# Substitutions in a nanobody against a Marinimicrobia PPC domain protein

The target is a PPC domain-containing protein from a Marinimicrobia bacterium.

Target sequence: MQYKSDGDTYIISVEQNESVMETLTEFSKEHAIKNGQLSGIGAISDIEIGAYDLGTQEYTRALLKDTWELVSFQGNILLKDNEPFVHAHVTISNHQFETRGGHLFDATVAIVGEFILRKISTDGKRELNPSIGLACMAFDL

Starting nanobody, numbered sequentially along the chain: QVQLVESGGGLVQPGRSLRLSCAASGYNFSLYPNAWYRQAPGKQRELVASITAFGRTRYADSVKGRFTISRDNGKNTVYLQMNSLKPEDTAVYYCNVGYQEYWGQGTQVTVSS

Predicted starting complex, target first:
């Protein structure tokens, strides 16, 4: 991966054959990013997405092997177990311009992966919410 | 519902091999990535090896060339072949599913003279 920074803003290239979520998570650890906003575009493959069912507290999962346009990556970074945790949802489209989307578990950059990370100077956390079954934003109010 | 049962741990001498197995049930195994983590006393749990649902593998630098992760969708089982074991490989080894979503109970591996 490659990047440039301007204050609290980072322009990030996740390169061919690099994992999207793994790369962005390791970048956040190396740069001591506790909280932040992520957005991105590109083309990805080996895509693992899900949709959460509150009743079962499980994800419905889909695996997409082929290359799709990463039309939208929207994410945030908060602390989970004292480590940066990237939470992201995506919209993707194929060569027929059919659209899919959901919670992103990970994907591989097939062509390019272009991301903006905005560091937020807070130490906000995620904690398990048992009634939901997910690590949710938790605020000390 | 989700059950992960590790087996194959034990006490071995340096330079020997072990094969860990993780038998999985209660979910659609082929849709989930798998990993092995380990935790030595007084240390944080660390990734040893992972395999995606598409079969792509990754290894910690400390185990590259010695350990091999694999999976058998027909048996709902993930394996860790551990060759050329060293004392520093001594730890409890945990099967993981779904990017840290589900964990097994762990199996002890002890490498000592």
């Amino acid at each position: 991966m490659q990047y440039k920074s301007d204050g609290d803003t980072y322009i990030i290239s996740v390169e061919q054959n690099e994992s999207v979520m793994e790369t962005l998570t390791e970048f956040s650890k190396e740069h001591a990013i506790k909280n932040g906003q992520l957005s991105g575009i590109g083309a990805i493959s080996d895509i693992e997405i899900g949709a959460y069912d509150l009743g079962t507290q499980e994800y419905t999962r889909a695996l997409l092997k082929d290359t799709w346009e990463l039309v939208s990556f929207q994410g945030n970074i908060l602390l989970k177990d004292n480590e940066p945790f990237v939470h992201a949802h995506v919209t993707i489209s194929n060569h027929q311009f059919e659209t899919r989307g959901g919670h992103l578990f990970d994907a591989t950059v097939a062509i390019v992966g272009e991301f903006i990370l905005r560091k937020i100077s807070t130490d906000g956390k995620r904690e398990l919410n048992p009634s939901i079954g997910l690590a949710c934003m938790a605020f000390d109010l | 519902q989700v059950q992960l049962v590790e087996s194959g741990g034990g006490l071995v001498q340096p330079g020997r091999s072990l094969r860990l197995s993780c038998a999985a049930s209660g979910y659609n195994f082929s849709l989930y990535p798998n990993a092995w983590y380990r935790q030595a006393p007084g240390k944080q749990r660390e990734l040893v090896a992972s395999i995606t649902a598409f079969g792509r593998t990754r290894y910690a630098d400390s185990v590259k060339g010695r350990f091999t992760i694999s999976r058998d969708n027909g048996k709902n089982t993930v394996y860790l072949q551990m060759n050329s074991l060293k004392p520093e490989d001594t730890a409890v080894y945990y099967c993981n599913v779904g990017y840290q979503e589900y964990w097994g109970q762990g199996t002890q591996v002890t490498v000592s003279s």

Nothing here is measured in a lab: the structures are predicted, and each effect is judged from the modelled interface.

## Tyr32Asp and Pro33Arg

Q: What happens when the nanobody's CDR1 takes on two opposite charges?

A: Predicted affinity is higher, and this mutant becomes the reference. Pro33 only grazed the target, whereas Arg33 forms a salt bridge with helical target Glu22. Asp32 gives up tyrosine's contact with target Arg61 and sits near the like charge of target Glu48. The pose shifts, bringing the nanobody's framework against target Lys29 and Glu83. The new salt bridges plausibly help, though neither substitution is tested alone.

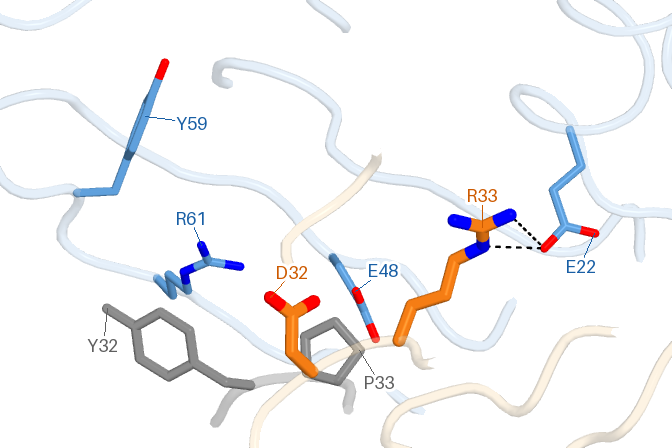
Pro33Arg and Tyr32Asp near target Glu22, Glu48 and Arg61, with old side chains gray, new ones orange and target residues blue. Each close-up shows one of several predicted models, with close polar atoms joined by dashes; only those that persist from model to model count as bonds in the text.

## Phe54Ile and Tyr99Phe

Q: How do isoleucine in CDR2 and phenylalanine in CDR3 compare with the reference?

A: The mutant ranks far lower. Phe54 lies across target Asp46, Glu48, Leu63, Leu64 and Lys65, and the smaller isoleucine misses Glu48 and Leu64. Without tyrosine's hydroxyl, Phe99 cannot hydrogen-bond to target Glu48, and it moves from target Phe105 to Met21 and Glu22.

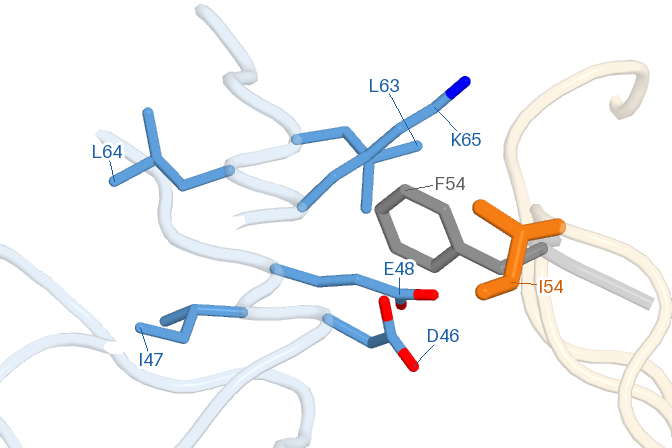
Phe54Ile beside target Asp46, Leu63 and Lys65.

## Arg33Leu and Phe54Met

Q: What do aliphatic side chains do at these CDR1 and CDR2 positions?

A: The calculation strongly disfavors them and cannot place the nanobody reliably. Leucine has no charge to pair with target Glu22, and flexible methionine lacks the flat ring that rested against target Leu63 and Lys65. Either loss could be responsible.

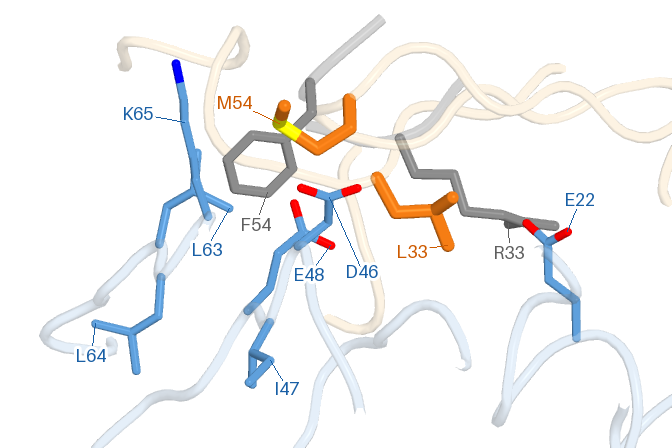
Arg33Leu and Phe54Met with target Glu22, Leu63 and Lys65.

## Arg56Ser and Tyr99Asp

Q: How does the nanobody fare with serine in CDR2 and aspartate in CDR3?

A: Predicted affinity is much lower, and the binding mode is uncertain. Serine cannot keep Arg56's salt bridge to target Asp46. Aspartate removes the ring that met target Phe105 and puts a negative charge where tyrosine hydrogen-bonded to target Glu48, a likely source of repulsion.

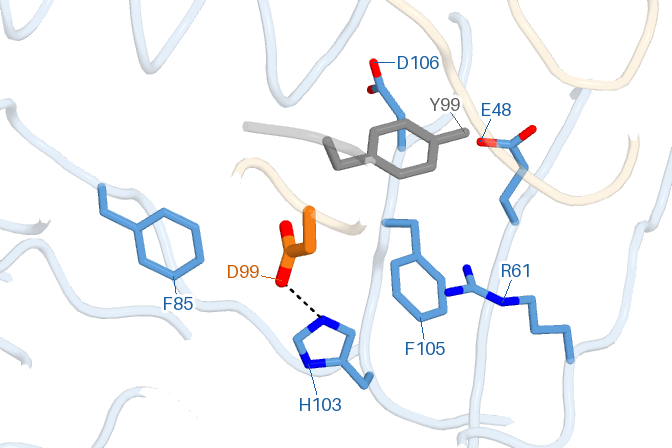
Tyr99Asp near target Glu48, Phe105 and Asp106.

## Ser50Asn and Arg58Tyr

Q: What follows from changing both flanks of CDR2?

A: This mutant ranks lower. Asn50 keeps serine's hydrogen bond to target Glu22 and adds one to target Ser19. Tyr58 leans on target Glu18 but lacks arginine's hydrogen bonds to target Thr108 and the Asn17 backbone. The pose shifts and the nanobody's Arg33 leaves target Glu22, losses that seem to outweigh the gains.

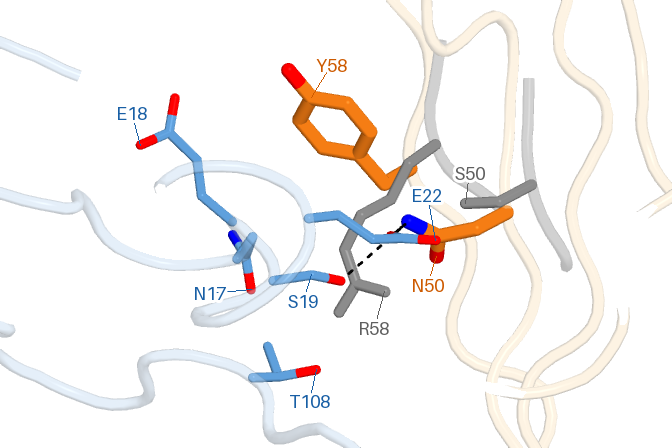
Arg58Tyr and Ser50Asn near target Asn17, Ser19, Glu22 and Thr108.

## Asp32Glu and Phe54Asn

Q: What about a longer acid in CDR1 and an amide in CDR2?

A: The pair is heavily disfavored by the calculation. Glu32 reaches target Arg61 for a salt bridge, while staying close to target Glu48. Asn54 hydrogen-bonds to target Asp46 but abandons the rest of phenylalanine's patch, and the pose moves. The new polar contacts apparently cannot replace that broad packing.

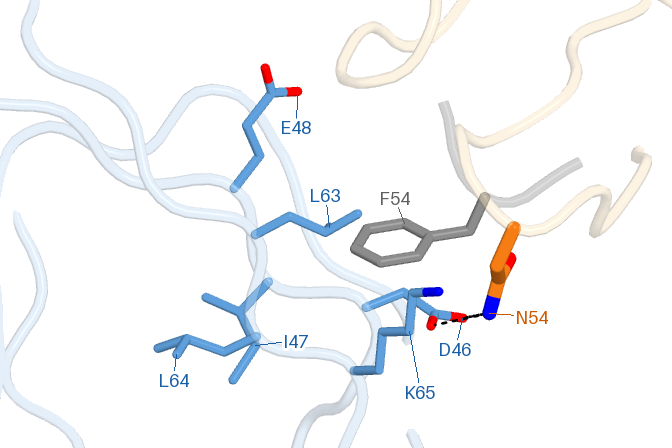
Phe54Asn beside target Asp46, Leu63 and Lys65.

## Leu31Glu and Thr52Ser

Q: Does it matter what occupies two CDR positions that lack steady target contacts?

A: Yes, predicted affinity is higher, and both substitutions join the reference. Glu31 in CDR1 hydrogen-bonds to target Arg61 through a backbone atom, while Ser52 in CDR2 remains without a steady partner. In CDR3, Tyr99 gains packing with target Asp106 and Gln100 with target Phe85. The benefit may be indirect, coming from how the loops settle.

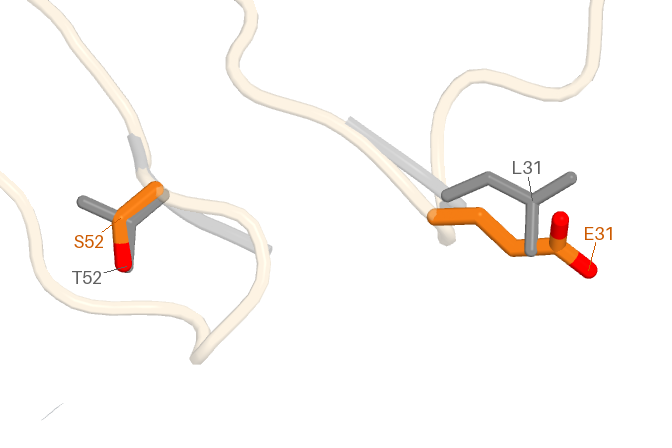
Leu31Glu and Thr52Ser, with no target residue near enough to draw.

## Asp32Gly and Ala53Asp

Q: What if CDR1 gives up an aspartate and CDR2 acquires one?

A: The mutant ranks far lower, with no dependable model of the complex. In the current reference, Asp32 forms a salt bridge with target Arg61, which glycine cannot do. Ala53 brushes target Glu48, so an acid there may be repelled.

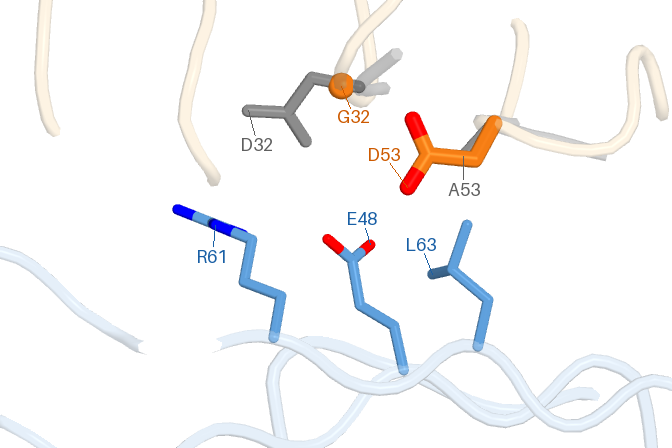
Ala53Asp and Asp32Gly near target Glu48, Arg61 and Leu63.

## Arg33Val and Tyr99Phe

Q: How do less polar residues perform in CDR1 and CDR3?

A: Predicted affinity is far lower. Short, uncharged Val33 only skims target Glu22, so the salt bridge disappears. Phe99 loses the hydrogen bond that tyrosine makes to target Asp106 in this reference, and again trades target Phe105 for Glu22. Both changes strip polar partners from an acidic surface, which probably explains the drop.

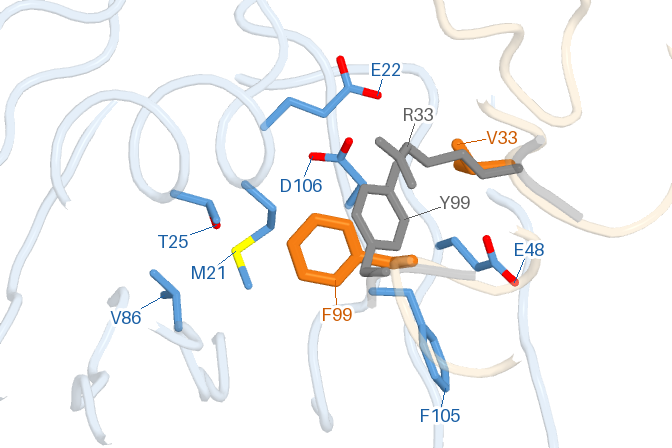
Tyr99Phe and Arg33Val near target Glu22, Phe105 and Asp106.

## Arg56Thr and Gly98Asp

Q: What comes of removing a positive charge from CDR2 and adding a negative one to CDR3?

A: The calculation favors this mutant, making it the new reference. Thr56 gives up arginine's salt bridge to target Asp46 and its contact with target Thr108. Asp98, however, pairs with target Arg61, where glycine had no steady contact, and neighboring Tyr99 settles against target Glu48. Target Arg61 now has both Asp32 and Asp98 as partners, a plausible though unisolated source of the gain.

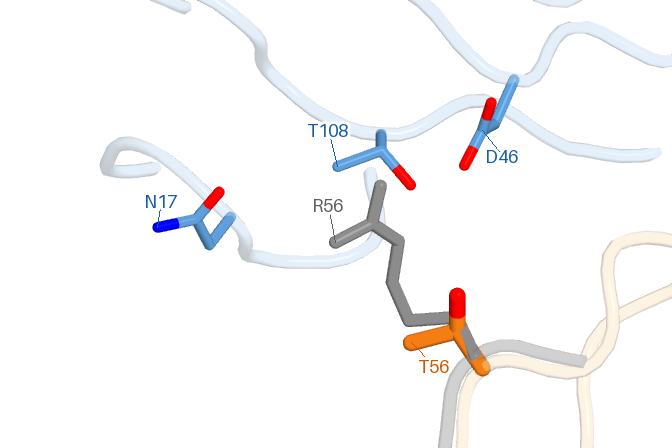
Arg56Thr near target Asn17, Asp46 and Thr108.

## Asp32Thr and Asp98Gly

Q: How does the design respond to neutral residues at both positions facing target Arg61?

A: It ranks much lower. Thr32 makes only glancing contact and Gly98 has no steady partner, so both salt bridges go. The nanobody's Tyr99 also lets go of target Glu48. Any relief from the like charges of Asp32 and target Glu48 seems too small to compensate.

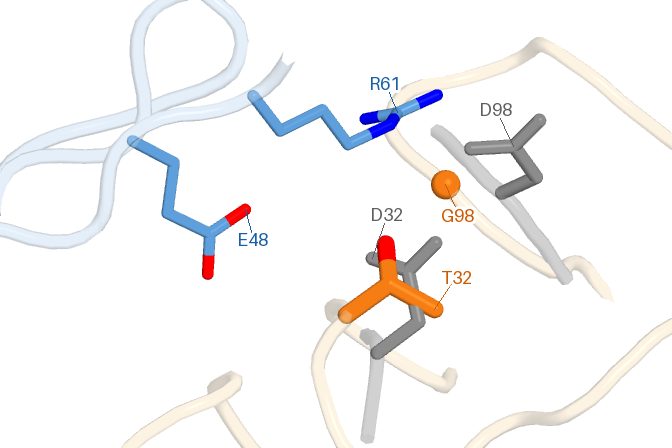
Asp32Thr and Asp98Gly near target Glu48 and Arg61.

## Arg33Lys and Asp98Leu

Q: What is the effect of lysine in CDR1 with leucine in CDR3?

A: Predicted affinity falls a long way. Lys33 keeps the salt bridge to target Glu22 and adds one to target Asp106. Leu98 nestles against target Arg61 and Phe105 but cannot pair with the arginine's charge, and Tyr99 loses its hydrogen bond to target Glu48. The contacts make leucine the likelier cause, without clearing lysine.

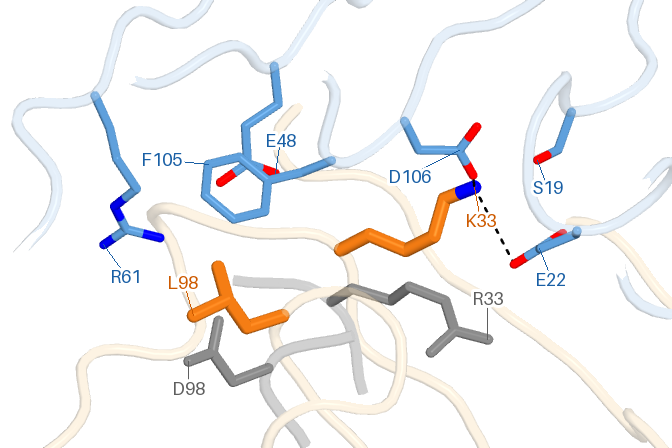
Arg33Lys and Asp98Leu near target Glu22, Arg61, Phe105 and Asp106.

## Phe54Leu and Asp98His

Q: Where does leucine in CDR2 with histidine in CDR3 rank?

A: It ranks far below the reference. Leu54 still meets target Asp46 and Lys65 but loses Ile47, Leu63 and Leu64, the hydrophobic residues of the patch. His98 hydrogen-bonds to target Arg61 and touches target Phe105, probably a poor exchange for a salt bridge.

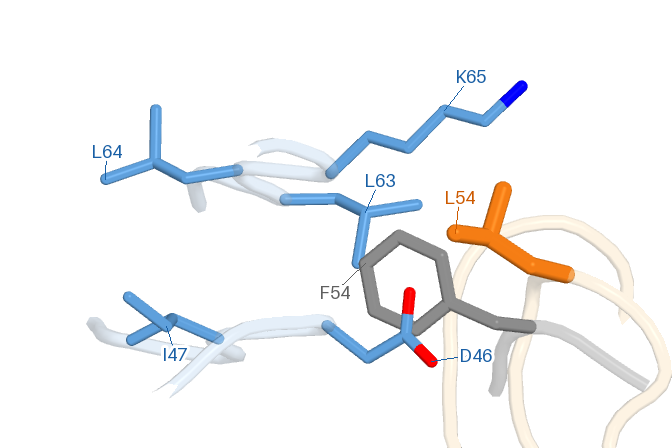
Phe54Leu beside target Asp46, Ile47, Leu63 and Lys65.

## Phe54Leu and Asp98Arg

Q: And if the same leucine comes with arginine in CDR3?

A: Predicted affinity is lower than the reference's, though the drop is smaller than with histidine. Leu54 again covers just target Asp46 and Lys65. Arg98 lies along target Phe105 and Arg61, replacing a salt bridge with like charges, and Tyr99 leaves target Glu48. The contacts do not explain why arginine fares better than histidine.

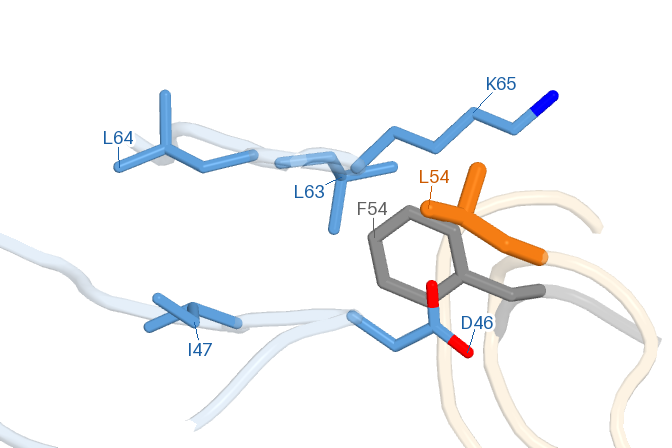
Phe54Leu with target Asp46, Leu63, Leu64 and Lys65.

## Ala53Gly and Phe54Tyr

Q: What happens when CDR2 loses a methyl group and gains a hydroxyl?

A: The calculation strongly disfavors the mutant and leaves its placement unresolved. Ala53 only lightly touched target Glu48 and Leu63, but glycine could loosen the loop. Tyrosine's hydroxyl may fit poorly where phenylalanine meets target Ile47, Leu63 and Leu64.

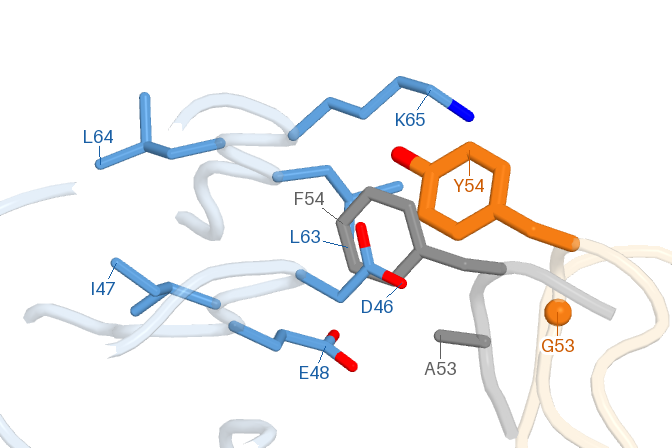
Phe54Tyr and Ala53Gly, overlaid on the reference's pose, near target Ile47, Leu63 and Leu64.

## Asp32Tyr and Gln100Val

Q: How does CDR1's original tyrosine combine with valine in CDR3?

A: The combination ranks far lower. Tyr32 rests against target Arg61 without aspartate's salt bridge. Val100 engages more than glutamine did, contacting target Phe85 and making a backbone hydrogen bond with target Lys80. Yet adjacent Tyr99 slips off target Glu48 and Phe105, which may cost more than valine adds.

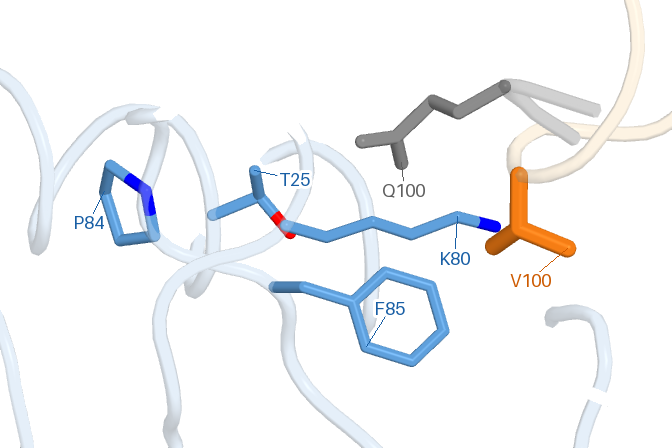
Gln100Val near target Lys80, Pro84 and Phe85.

## Phe54Tyr and Arg58His

Q: What do tyrosine and histidine do together in CDR2?

A: Predicted affinity is much lower, and the model finds no trustworthy arrangement. Histidine is probably too short to keep Arg58's hydrogen bonds to target Asn17 and Thr108. Both Tyr54 mutants lose a reliable pose, casting suspicion on the hydroxyl, although each carries a second substitution.

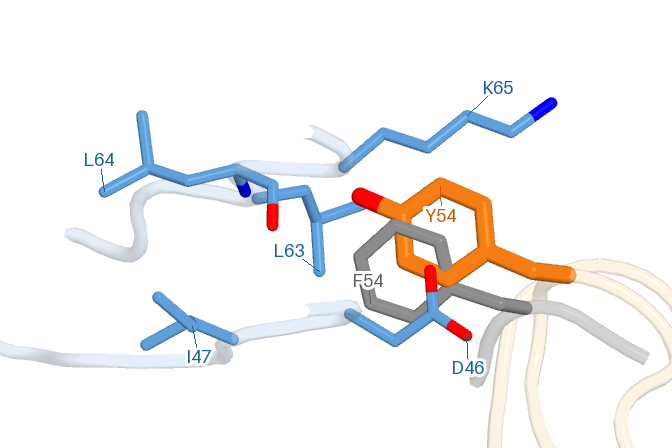
Phe54Tyr beside target Asp46, Ile47, Leu63 and Lys65.

## Arg33Pro and Asp98Asn

Q: How does CDR1's original proline fare alongside an amide in CDR3?

A: The mutant is strongly disfavored by the calculation. Pro33 makes no lasting contact, leaving target Glu22 without its arginine partner. Asn98 hydrogen-bonds to target Arg61 but carries no charge, and Asp32 loses its salt bridge there too. Charge pairing thus suffers at both sites, a likely reason for the fall.

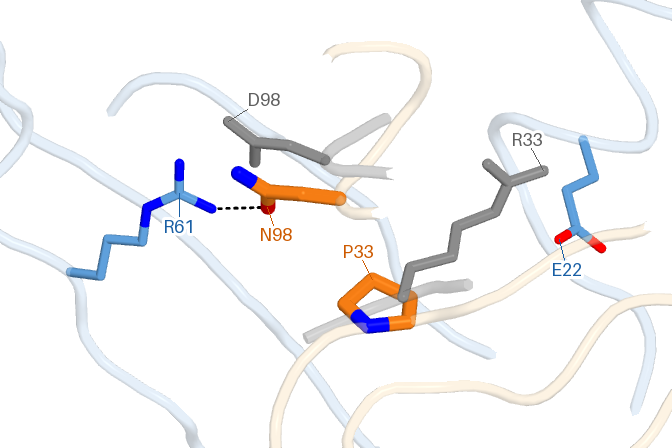
Asp98Asn and Arg33Pro with target Arg61 and Glu22.

## The resulting nanobody

The best design carries Leu31Glu, Tyr32Asp, Pro33Arg, Thr52Ser, Arg56Thr and Gly98Asp. Its predicted affinity is far higher than the starting nanobody's, and its interface is modelled with confidence.

Final sequence: QVQLVESGGGLVQPGRSLRLSCAASGYNFSEDRNAWYRQAPGKQRELVASISAFGTTRYADSVKGRFTISRDNGKNTVYLQMNSLKPEDTAVYYCNVDYQEYWGQGTQVTVSS

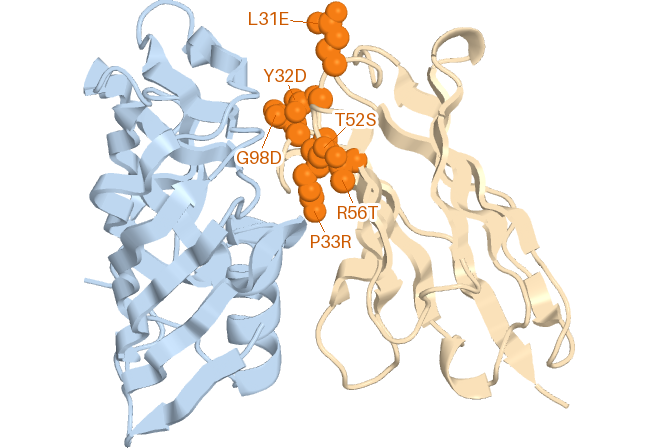
The final complex, with the target pale blue, the nanobody pale orange and side chains that differ from the start as orange spheres.

## What this target wants from a binder

Because the substitutions come in pairs, preferences at single positions are inferences. The predictions favor matched charges: nanobody Arg33 against target Glu22, and acids at nanobody positions 32 and 98 around target Arg61.

They also favor two particular rings on the nanobody. Phe54 spreads over the target's Asp46, Ile47 and Leu63 to Lys65, and every mutant replacing it ranks lower. Tyr99 offers a hydroxyl to target Glu48 and a ring to target Phe105.

Around these, nanobody Ser50 hydrogen-bonds to target Glu22, Arg58 to target Asn17 and Thr108, and Glu101 pairs with target Lys80. Framework Gln44, Arg45 and Leu47 hold the target's helix, with Arg45 also reaching target Glu83. The salt bridge from nanobody position 56 appears dispensable, at least when Asp98 arrives with the change.

The calculations argue against uncharged residues at nanobody positions 32, 33 and 98, a smaller or more polar residue at 54, replacing Arg58 with a ring, and removing Tyr99's hydroxyl. New contacts elsewhere do not make up for those losses in these mutants.